# Designing a minibinder against a MaoC-like domain-containing protein from Chloroflexota

Target sequence: MPVISKEIKQKNLNAYAKASGDDNPLHLDPEFAAKTQFGGIIAHGMLTLAFVSEMMAAAHGRDWLESGGLRVRFKGAAYVGDRVDVWGNLAKEDGLSRNYSVGVRNSTSGQELITGTAGLDIKQG

Starting binder: MKTEKYEVSRSFPLDEPAADILIAAFRLFRKAFPPADLIGTEFESKTRRDPDDPNRVILTVTVR

A model of the two together, with the target as the first chain:
Amino acid sequence: MPVISKEIKQKNLNAYAKASGDDNPLHLDPEFAAKTQFGGIIAHGMLTLAFVSEMMAAAHGRDWLESGGLRVRFKGAAYVGDRVDVWGNLAKEDGLSRNYSVGVRNSTSGQELITGTAGLDIKQG
Amino acid sequence: MKTEKYEVSRSFPLDEPAADILIAAFRLFRKAFPPADLIGTEFESKTRRDPDDPNRVILTVTVR
């Protein structure tokens, strides 16, 4: 699988909030975030999920865009300054169908942020 | 009580970045699912070719 590793930076969370409309202060306001159960600003879950889609698109190109599917569970958080790594392993191959075990690991904390599956059909014409 | 299922579908150009597609779909159900974080939720997405336009895909998103 392609290697996807990202550092969580506040500028990227600000840009994502503007693009997505998800402007919850948990992702944007350090004083608000400090008072939550997280104790600090965390990345949007959908931003880290988008890195899984990025990995699959890099590996499979148009086949991913035409037939790709994700089924994942959100399990943890990434703080500003944390590094996150996307991982994927082929779990099942059946004809033209490919199914991967995928996820996002916070390599700073050791916590899994996302786990699940990604599936697609390979083009044969 | 069963976990509520929220589902939305939208057509996109085939060359649209996958991240932008996920953002647009998530905005559509966000008001019904307002939590600040997603920990504990299950997210499902699926693309398929638009049968009426070979240069577009249909994204379906389900959250529960």
């Amino acid at each position: 699988m392609p290697v996807i590793s990202k550092e969580i930076k506040q500028k990227n969370l600000n840009a994502y909030a503007k693009a997505s409309g998800d402007d919850n202060p948990l992702h944007l306001d350090p004083e608000f975030a400090a008072k939550t159960q997280f104790g600090g600003i965390i990345a949007h879950g959908m931003l880290t999920l988008a890195f899984v889609s990025e990995m699959m698109a890099a590996a499979h190109g148009r086949d991913w865009l035409e037939s790709g599917g994700l089924r994942v569970r959100f399990k943890g958080a990434a703080y500003v300054g944390d590094r996150v790594d996307v991982w994927g392993n082929l779990a099942k191959e059946d004809g033209l169908s490919r199914n991967y075990s995928v996820g996002v690991r916070n390599s700073t904390s050791g916590q899994e942020l996302i786990t699940g599956t990604a599936g697609l059909d390979i083009k044969q014409g | 009580m069963k976990t509520e299922k929220y589902e939305v579908s939208r057509s996109f150009p085939l060359d649209e970045p996958a991240a932008d597609i996920l953002i647009a779909a998530f905005r559509l159900f966000r008001k019904a699912f307002p939590p600040a974080d997603l920990i504990g939720t299950e997210f499902e997405s699926k693309t398929r070719r638009d049968p009426d336009d070979p240069n577009r895909v249909i994204l379906t998103v389900t959250v529960r």

All structures and binding outcomes here are computed predictions, not measurements.

## Trial 1: F43Y/E44D

Q: On the binder's second strand, Phe43 touches target Met46, Leu49, Val72 and Phe74, and Glu44 meets target Arg71. Honestly, is F43Y/E44D bad news for binding?

A: No, predicted binding is about the same, and the starting design remains the baseline. Tyr43 loses only Phe74, and Asp44 still reaches Arg71. Both substitutions largely preserve the original chemistry.

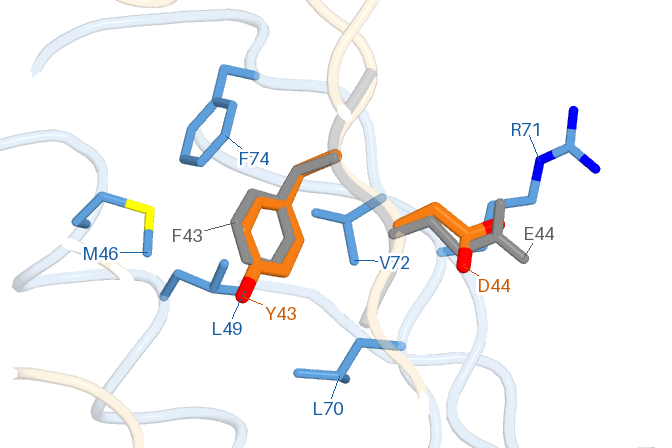
F43Y/E44D near target Met46, Leu49, Arg71 and Val72, with old side chains gray, new ones orange and target residues blue. Each close-up shows one of several predicted models, with close polar atoms joined by dashes; some don't hold up in repeat predictions, and the text doesn't count them.

## Trial 2: A19G/T47A

Q: The binder's helical Ala19 has no steady contact, while strand residue Thr47 hydrogen-bonds to the backbone of target Leu65 and Gly68. Would you keep A19G/T47A or drop it?

A: Keep it; predicted binding improves, making this the baseline. Gly19 grazes target Ala50 and Ser53. Ala47 rests against target Ser67 and retains the backbone pairing with Gly68. Smaller residues may allow a closer fit, though either could be responsible.

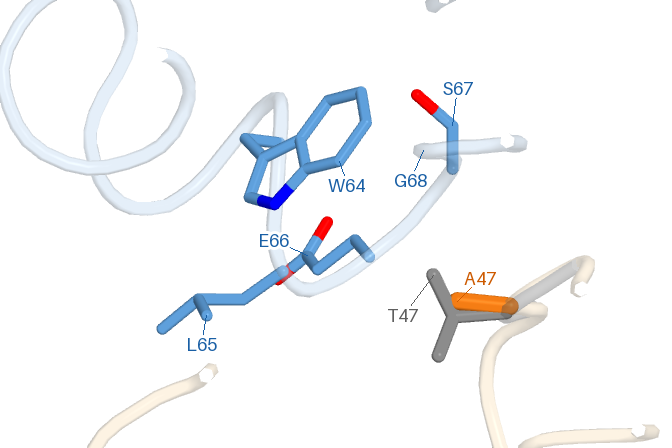
T47A beside target Leu65, Ser67 and Gly68.

## Trial 3: I23L/R30L/T41V/A47S

Q: Binder Ile23 touches target Tyr16 and Ser20, and Arg30 forms salt bridges with target Asp22 and Asp23. Binder Thr41 and Ala47 pair with target Phe74 and Gly68. Does I23L/R30L/T41V/A47S compromise binding?

A: No, predicted binding is intact, and the baseline stays. Leu30 loses the salt bridges, but Leu23 adds target Ala19, Ser47 hydrogen-bonds to target Leu65, and both backbone pairings survive. Gains and losses may cancel.

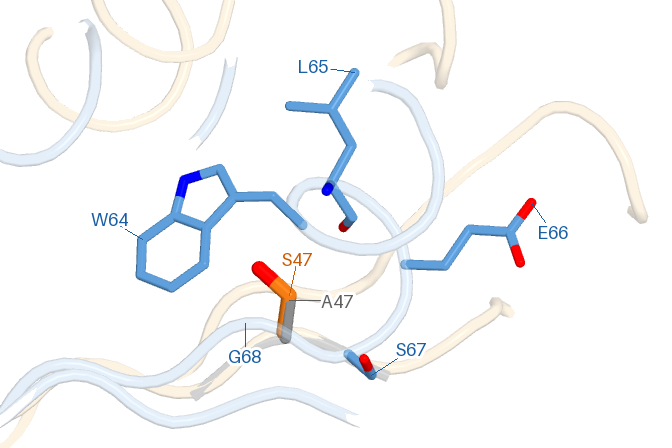
A47S beside target Leu65, Ser67 and Gly68.

## Trial 4: K2R/E16M/R49P

Q: Binder loop residues Lys2 and Glu16 have no steady contacts, and strand residue Arg49 touches target Glu66. Is K2R/E16M/R49P bad news?

A: No, good news: predicted binding rises, and this becomes the baseline. Pro49 still touches Glu66, while Arg2 and Met16 make no lasting contact. Binder Leu14 and Ile23 gain target Leu65 and Ala50 respectively, so the benefit may come from a shift in how the binder sits.

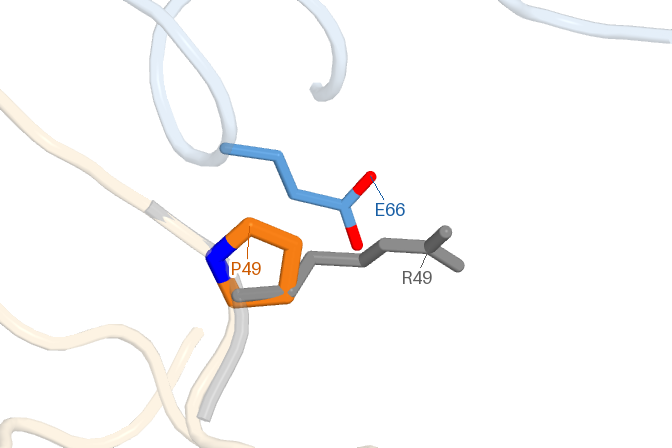
R49P next to target Glu66.

## Trial 5: I39T/T41Y/A47Q

Q: Binder loop residue Ile39 touches target Phe38, Lys75 and Gly76. Binder Thr41 pairs with target Phe74, and Ala47 lies against target Ser67. Would you keep I39T/T41Y/A47Q?

A: Drop it; predicted binding suffers. Thr39 retains only Lys75, Tyr41 adds nothing, and Gln47 trades Ser67 for target Leu65. A more polar residue at 39 or extra bulk on the strand could be the cost.

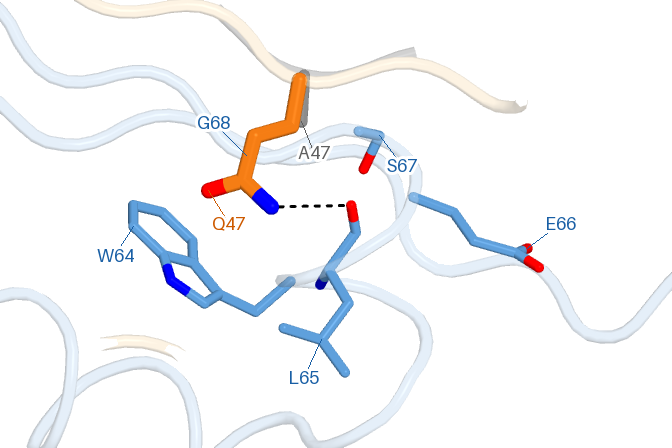
A47Q beside target Leu65, Ser67 and Gly68.

## Trial 6: R30L/I39L

Q: Binder Arg30 forms a salt bridge with target Asp22, and Ile39 touches target Phe38, Lys75 and Gly76. Does R30L/I39L compromise binding?

A: Yes, in the prediction, so the baseline stays. Leu39 keeps all three partners, but Leu30 cannot complement Asp22's charge, and binder Ala36 and Asp37 lose contacts. The salt bridge may matter, although trial 3 tolerates R30L in different company.

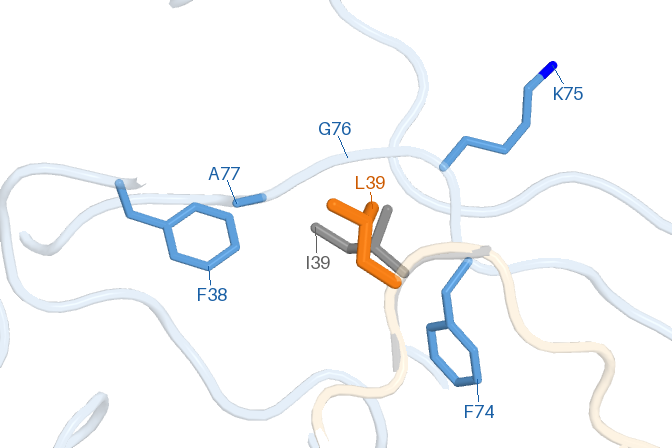
I39L near target Phe38, Lys75 and Gly76.

## Trial 7: M16E/G19A/A47T/P49R

Q: Binder Met16 has no steady contact, and Gly19 skims target Ala50, Ser53 and Glu54. Binder Ala47 and Pro49 touch target Ser67 and Glu66. Is M16E/G19A/A47T/P49R bad news?

A: Yes, predicted binding suffers badly, and the baseline stays. Ala19 loses its light contacts, and Arg49 sits near the like-charged target Lys123. Thr47 regains its hydrogen bond to target Leu65 without rescuing the design. These reversions undo most of the earlier gains' substitutions, supporting their value as a group.

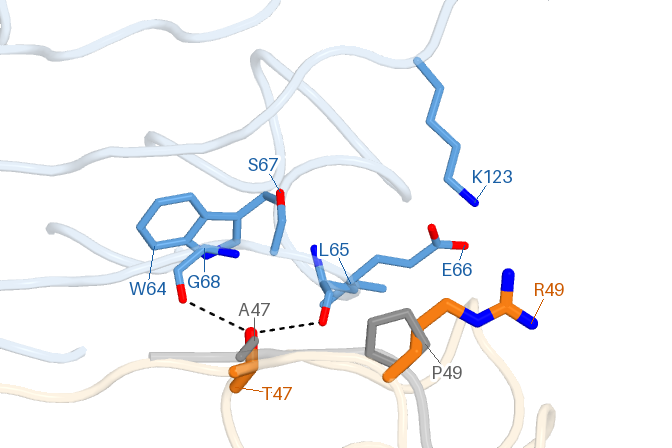
A47T/P49R near target Leu65, Glu66, Gly68 and Lys123.

## Trial 8: F26W/R27N/T41R/A47T

Q: Binder Phe26 touches target Met46, and Arg27 hydrogen-bonds to the backbone of target Ala19 and Ser20. Binder Thr41 and Ala47 pair with target Phe74 and Gly68. Keep F26W/R27N/T41R/A47T or drop it?

A: Drop it; modelled binding weakens. Trp26 keeps Met46 and Thr47 keeps Gly68, but Arg41 loses its pairing and Asn27 loses both hydrogen bonds. Asparagine may be too short to replace arginine, though it is only one suspect.

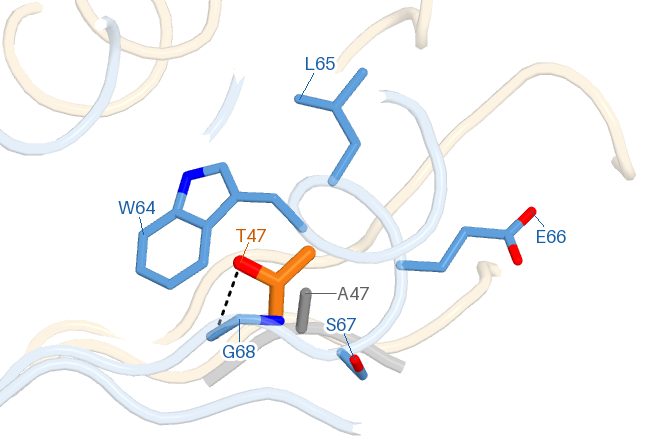
A47T beside target Leu65, Glu66 and Gly68.

## Trial 9: I21F/R27H

Q: On the binder's helix, Ile21 brushes target Leu65, and Arg27 bonds to the backbone of target Ala19 and Ser20. Does I21F/R27H compromise binding?

A: Yes, predicted binding falls, and the baseline stays. Phe21 meets Leu65 more fully, but His27 only grazes Ser20, and other helix contacts rearrange. A second short replacement faring poorly suggests that arginine's reach is useful.

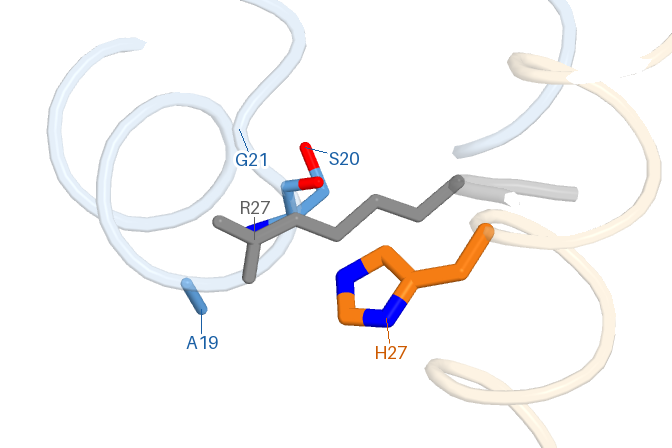
R27H near target Ala19, Ser20 and Gly21.

## Trial 10: L14H/D37F

Q: In the binder's loops, Leu14 touches target Leu65 and Asp37 touches target Phe38. Is L14H/D37F bad news?

A: Yes, predicted binding suffers, so neither is kept. His14 moves to target Arg62, while Phe37 touches target Leu26 and Phe38. Binder Ala36 loses its hydrogen bond to target His27. The added hydrophobic contact is evidently not enough, but the cause of the decline is unclear.

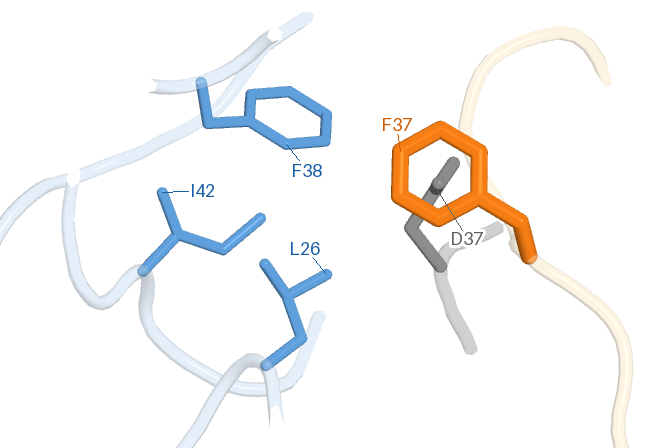
D37F near target Leu26, Phe38 and Ile42.

## Trial 11: F43W/P49V

Q: Binder Phe43 sits among target Met46, Leu49, Val72 and Phe74, and Pro49 touches target Glu66. Would you keep F43W/P49V?

A: Either way; predicted binding hardly shifts, so the baseline stays. Trp43 keeps all but Phe74, as tyrosine does, and Val49 keeps Glu66. The hydrophobic patch seems to accept different rings, and proline appears replaceable.

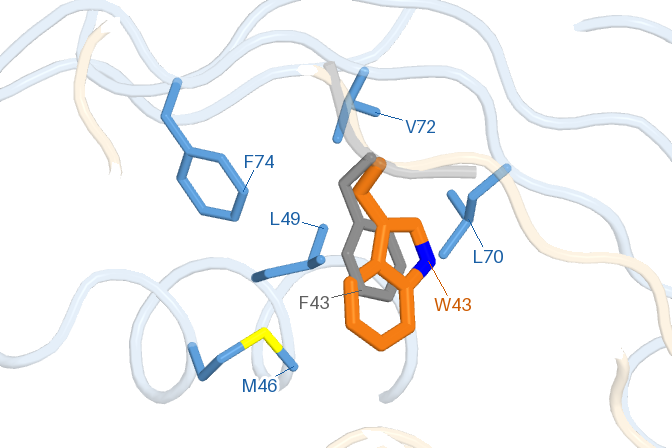
F43W among target Met46, Leu49, Val72 and Phe74.

## Trial 12: I39T/F43I/R48K

Q: Binder Ile39 touches target Phe38, Lys75 and Gly76, Phe43 occupies the patch around target Met46, and Arg48 skims target Glu66. Does I39T/F43I/R48K compromise binding?

A: Yes, computed binding weakens, and the baseline stays. Thr39 again keeps only Lys75, Ile43 loses side-chain contact with target Met46 and Val72, and Lys48 changes little. Threonine at 39 is shared with trial 5, making it a plausible cause.

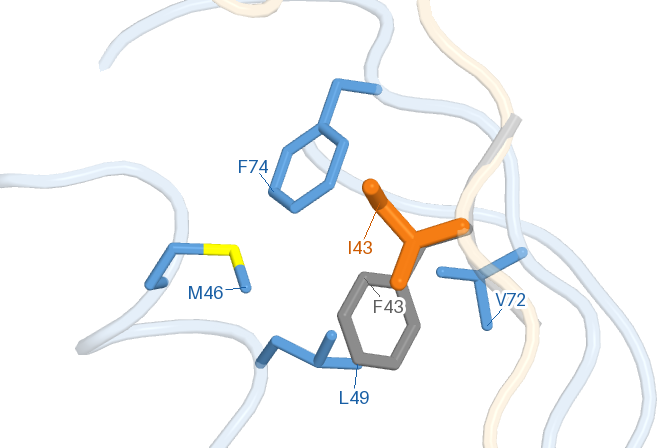
F43I among target Met46, Leu49, Val72 and Phe74.

## Trial 13: A18Y/S45W/K46Y/A47D

Q: The binder's helical Ala18 touches target Ser53. Its strand residues Ser45, Lys46 and Ala47 hydrogen-bond to the backbone of target Leu70, Ser67 and Gly68 respectively. Is A18Y/S45W/K46Y/A47D bad news?

A: Yes, predicted binding drops sharply, and the baseline stays. Tyr18 bonds to target Ser53 and Trp64, and Trp45 reaches target Leu49. However, Tyr46 loses the Ser67 bond, Asp47 puts a charge against target Leu65, and binder Leu22 loses target Met46 and Leu49. The large rings may displace the helix.

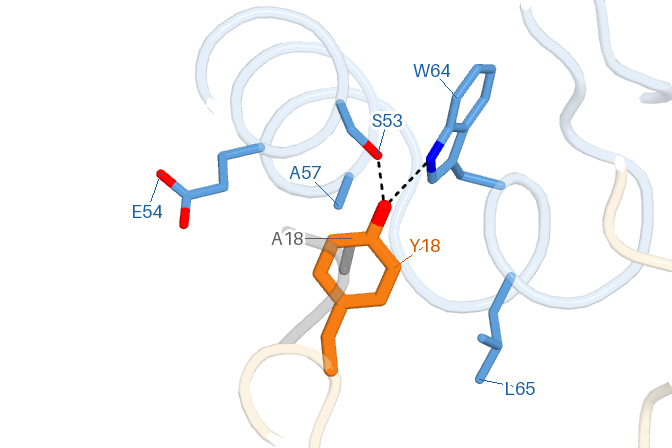
A18Y near target Ser53, Ala57, Trp64 and Leu65.

## Trial 14: K46Q/A47V

Q: Binder Lys46 hydrogen-bonds to the backbone of target Ser67, which Ala47 also touches. Keep K46Q/A47V or drop it?

A: Drop it; predicted binding suffers. Gln46 preserves the bond, but Val47 shifts to target Glu66, and binder Leu14, Ala18 and Leu22 each lose a partner. Valine's branching, like threonine's, may crowd this spot.

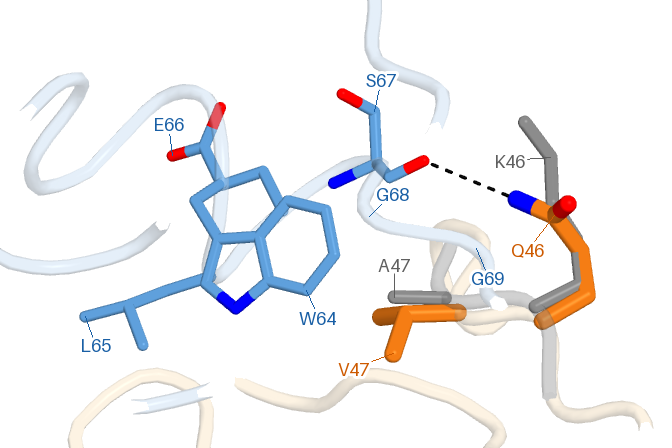
K46Q/A47V near target Glu66, Ser67 and Gly68.

## Trial 15: F26H/E42D/F43I/V57P

Q: Binder Phe26 and Phe43 both touch target Met46, Glu42 forms a salt bridge with target Arg71, and third-strand Val57 meets target Glu66. Does F26H/E42D/F43I/V57P compromise binding?

A: No, predicted binding holds about level, and the baseline stays. His26 hydrogen-bonds to target Tyr16 and Asp22, and Asp42 switches to target Arg73. Ile43's side chain retains only target Phe74, while Pro57 loosens its contact. The new polar bonds may offset the lost packing.

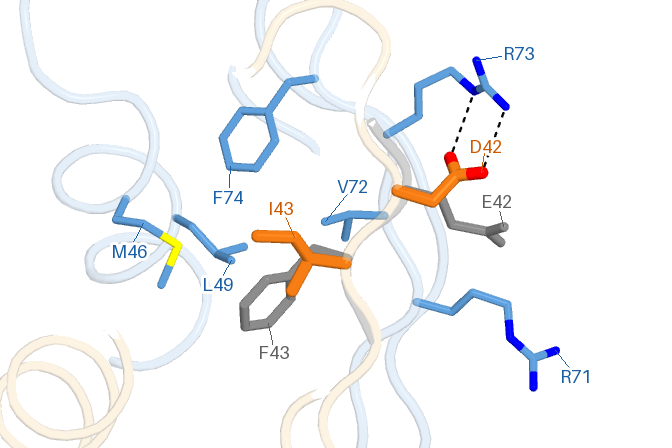
E42D/F43I near target Arg71, Val72, Arg73 and Phe74.

## Trial 16: L14A/P34G/I39L

Q: In the binder's loops, Leu14 touches target Leu65, Pro34 has no steady partner, and Ile39 touches target Phe38, Lys75 and Gly76. Is L14A/P34G/I39L bad news?

A: No, the prediction is neutral, and the baseline stays. Ala14 makes only faint contact, Gly34 has no steady partner either, and Leu39 keeps all three. A large side chain at 14 seems dispensable here.

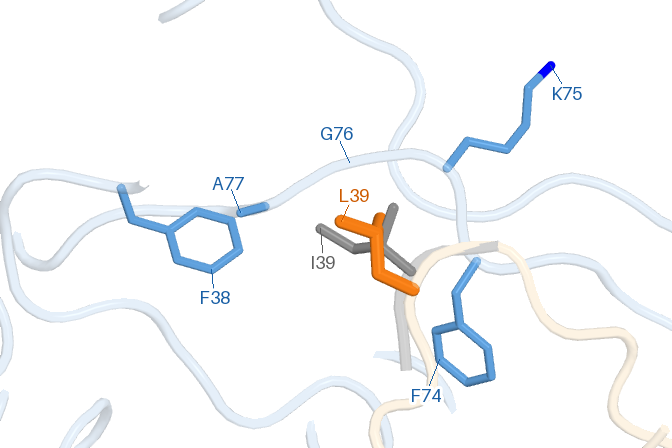
I39L beside target Phe38, Lys75 and Gly76.

## Trial 17: A18K/L22F/I23S/R30F

Q: Along the binder's helix, Ala18 touches target Ser53, Leu22 meets target Met46 and Leu49, Ile23 meets target Tyr16 and Ala50, and Arg30 forms a salt bridge with target Asp22. Would you keep A18K/L22F/I23S/R30F?

A: Drop it; predicted binding declines. Lys18 and Phe22 reach more target residues, but Ser23 swaps its packing for one hydrogen bond to Tyr16, and Phe30 loses the salt bridge. Those losses may outweigh the extra contacts.

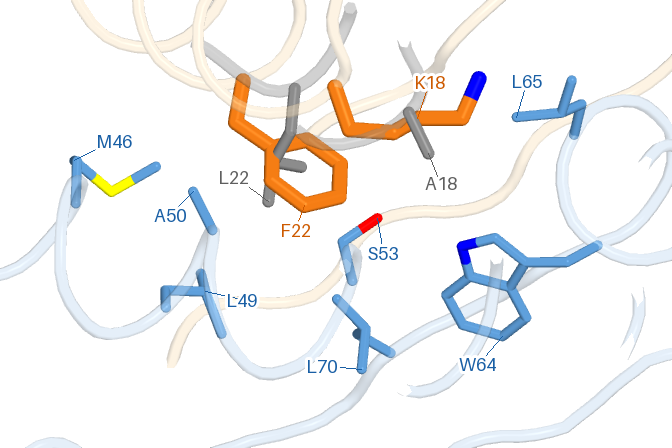
A18K/L22F near target Met46, Leu49, Ser53, Leu65 and Leu70.

## Trial 18: A32K/P34G/I39L/T41A

Q: Binder Ala32 and Pro34 have no steady contacts, Ile39 touches target Phe38, Lys75 and Gly76, and Thr41 pairs with target Phe74. Does A32K/P34G/I39L/T41A compromise binding?

A: It doesn't; predicted binding strengthens, and this becomes the baseline. Lys32 and Gly34 make no lasting contact, Leu39 keeps only Lys75, and Ala41 loses the pairing, while binder Ala18 gains a hydrogen bond to target Glu54. The contacts do not explain the improvement. Trial 16 shares P34G/I39L, which hints at A32K or T41A, though L14A clouds that comparison.

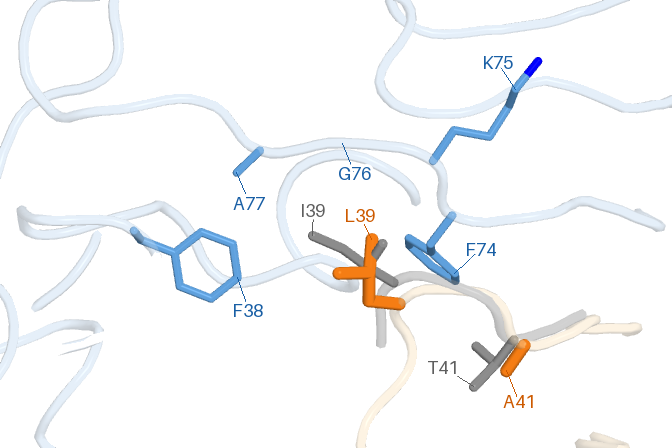
I39L/T41A near target Phe74, Lys75 and Gly76.

## Trial 19: G19A/L39I

Q: The backbone of binder Gly19 hydrogen-bonds to target Glu54, and Leu39 touches target Lys75. Is G19A/L39I bad news?

A: No, predicted binding is about the same, and the baseline stays. Ala19 trades its bond for contact with target Ala50, and Ile39 moves to target Phe74. Neither glycine nor leucine looks essential.

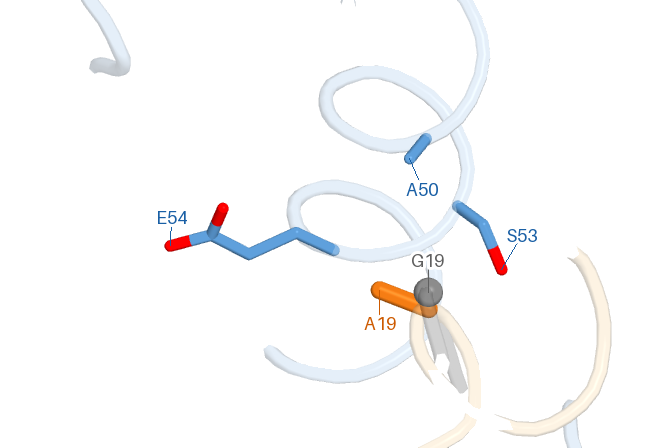
G19A near target Ala50, Ser53 and Glu54.

## The final design

The best design comes from trial 18 and carries K2R/E16M/A19G/A32K/P34G/I39L/T41A/T47A/R49P. It is predicted to bind far better than the starting design, with a confidently modelled interface.

Final binder: MRTEKYEVSRSFPLDMPAGDILIAAFRLFRKKFGPADLLGAEFESKARPDPDDPNRVILTVTVR

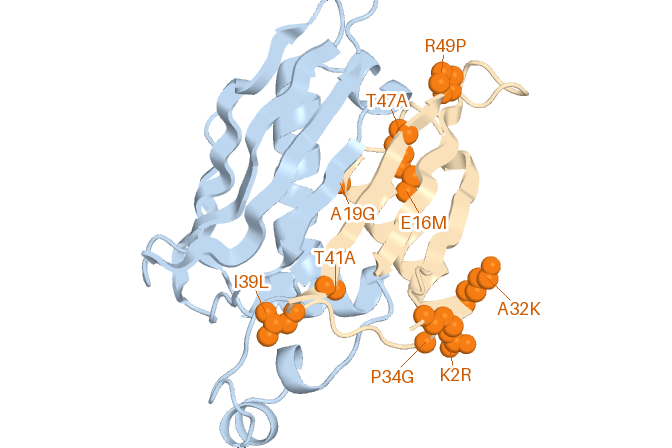
The final complex, with the target pale blue, the binder pale orange and side chains that differ from the start as orange spheres.

## What this target wants from a binder

The predictions favor a binder strand that pairs through positions 40, 43, 45 and 47 with target Phe74, Val72, Leu70 and Gly68. An acidic residue at binder 42 complements target Arg71 or Arg73. Binder Phe43, Leu22 and Phe26 cover the hydrophobic patch around target Met46, with Ile23 against target Tyr16 and Ala50. Other aromatics are tolerated at 43, while isoleucine gives mixed results.

On the binder's helix, the predictions favor Arg27 reaching the target backbone around Ala19 and, less firmly, Arg30 facing target Asp22. Small residues suit binder positions 18, 19 and 47, leucine or isoleucine suits 39, and proline or valine suits 49.

Every trial that substitutes in something larger than serine at 47, a bulky residue at 18, a shorter one at 27 or threonine at 39 has weaker predicted binding. Those choices look best avoided, although no substitution is tested alone, and extra contacts by themselves are a poor guide to the prediction.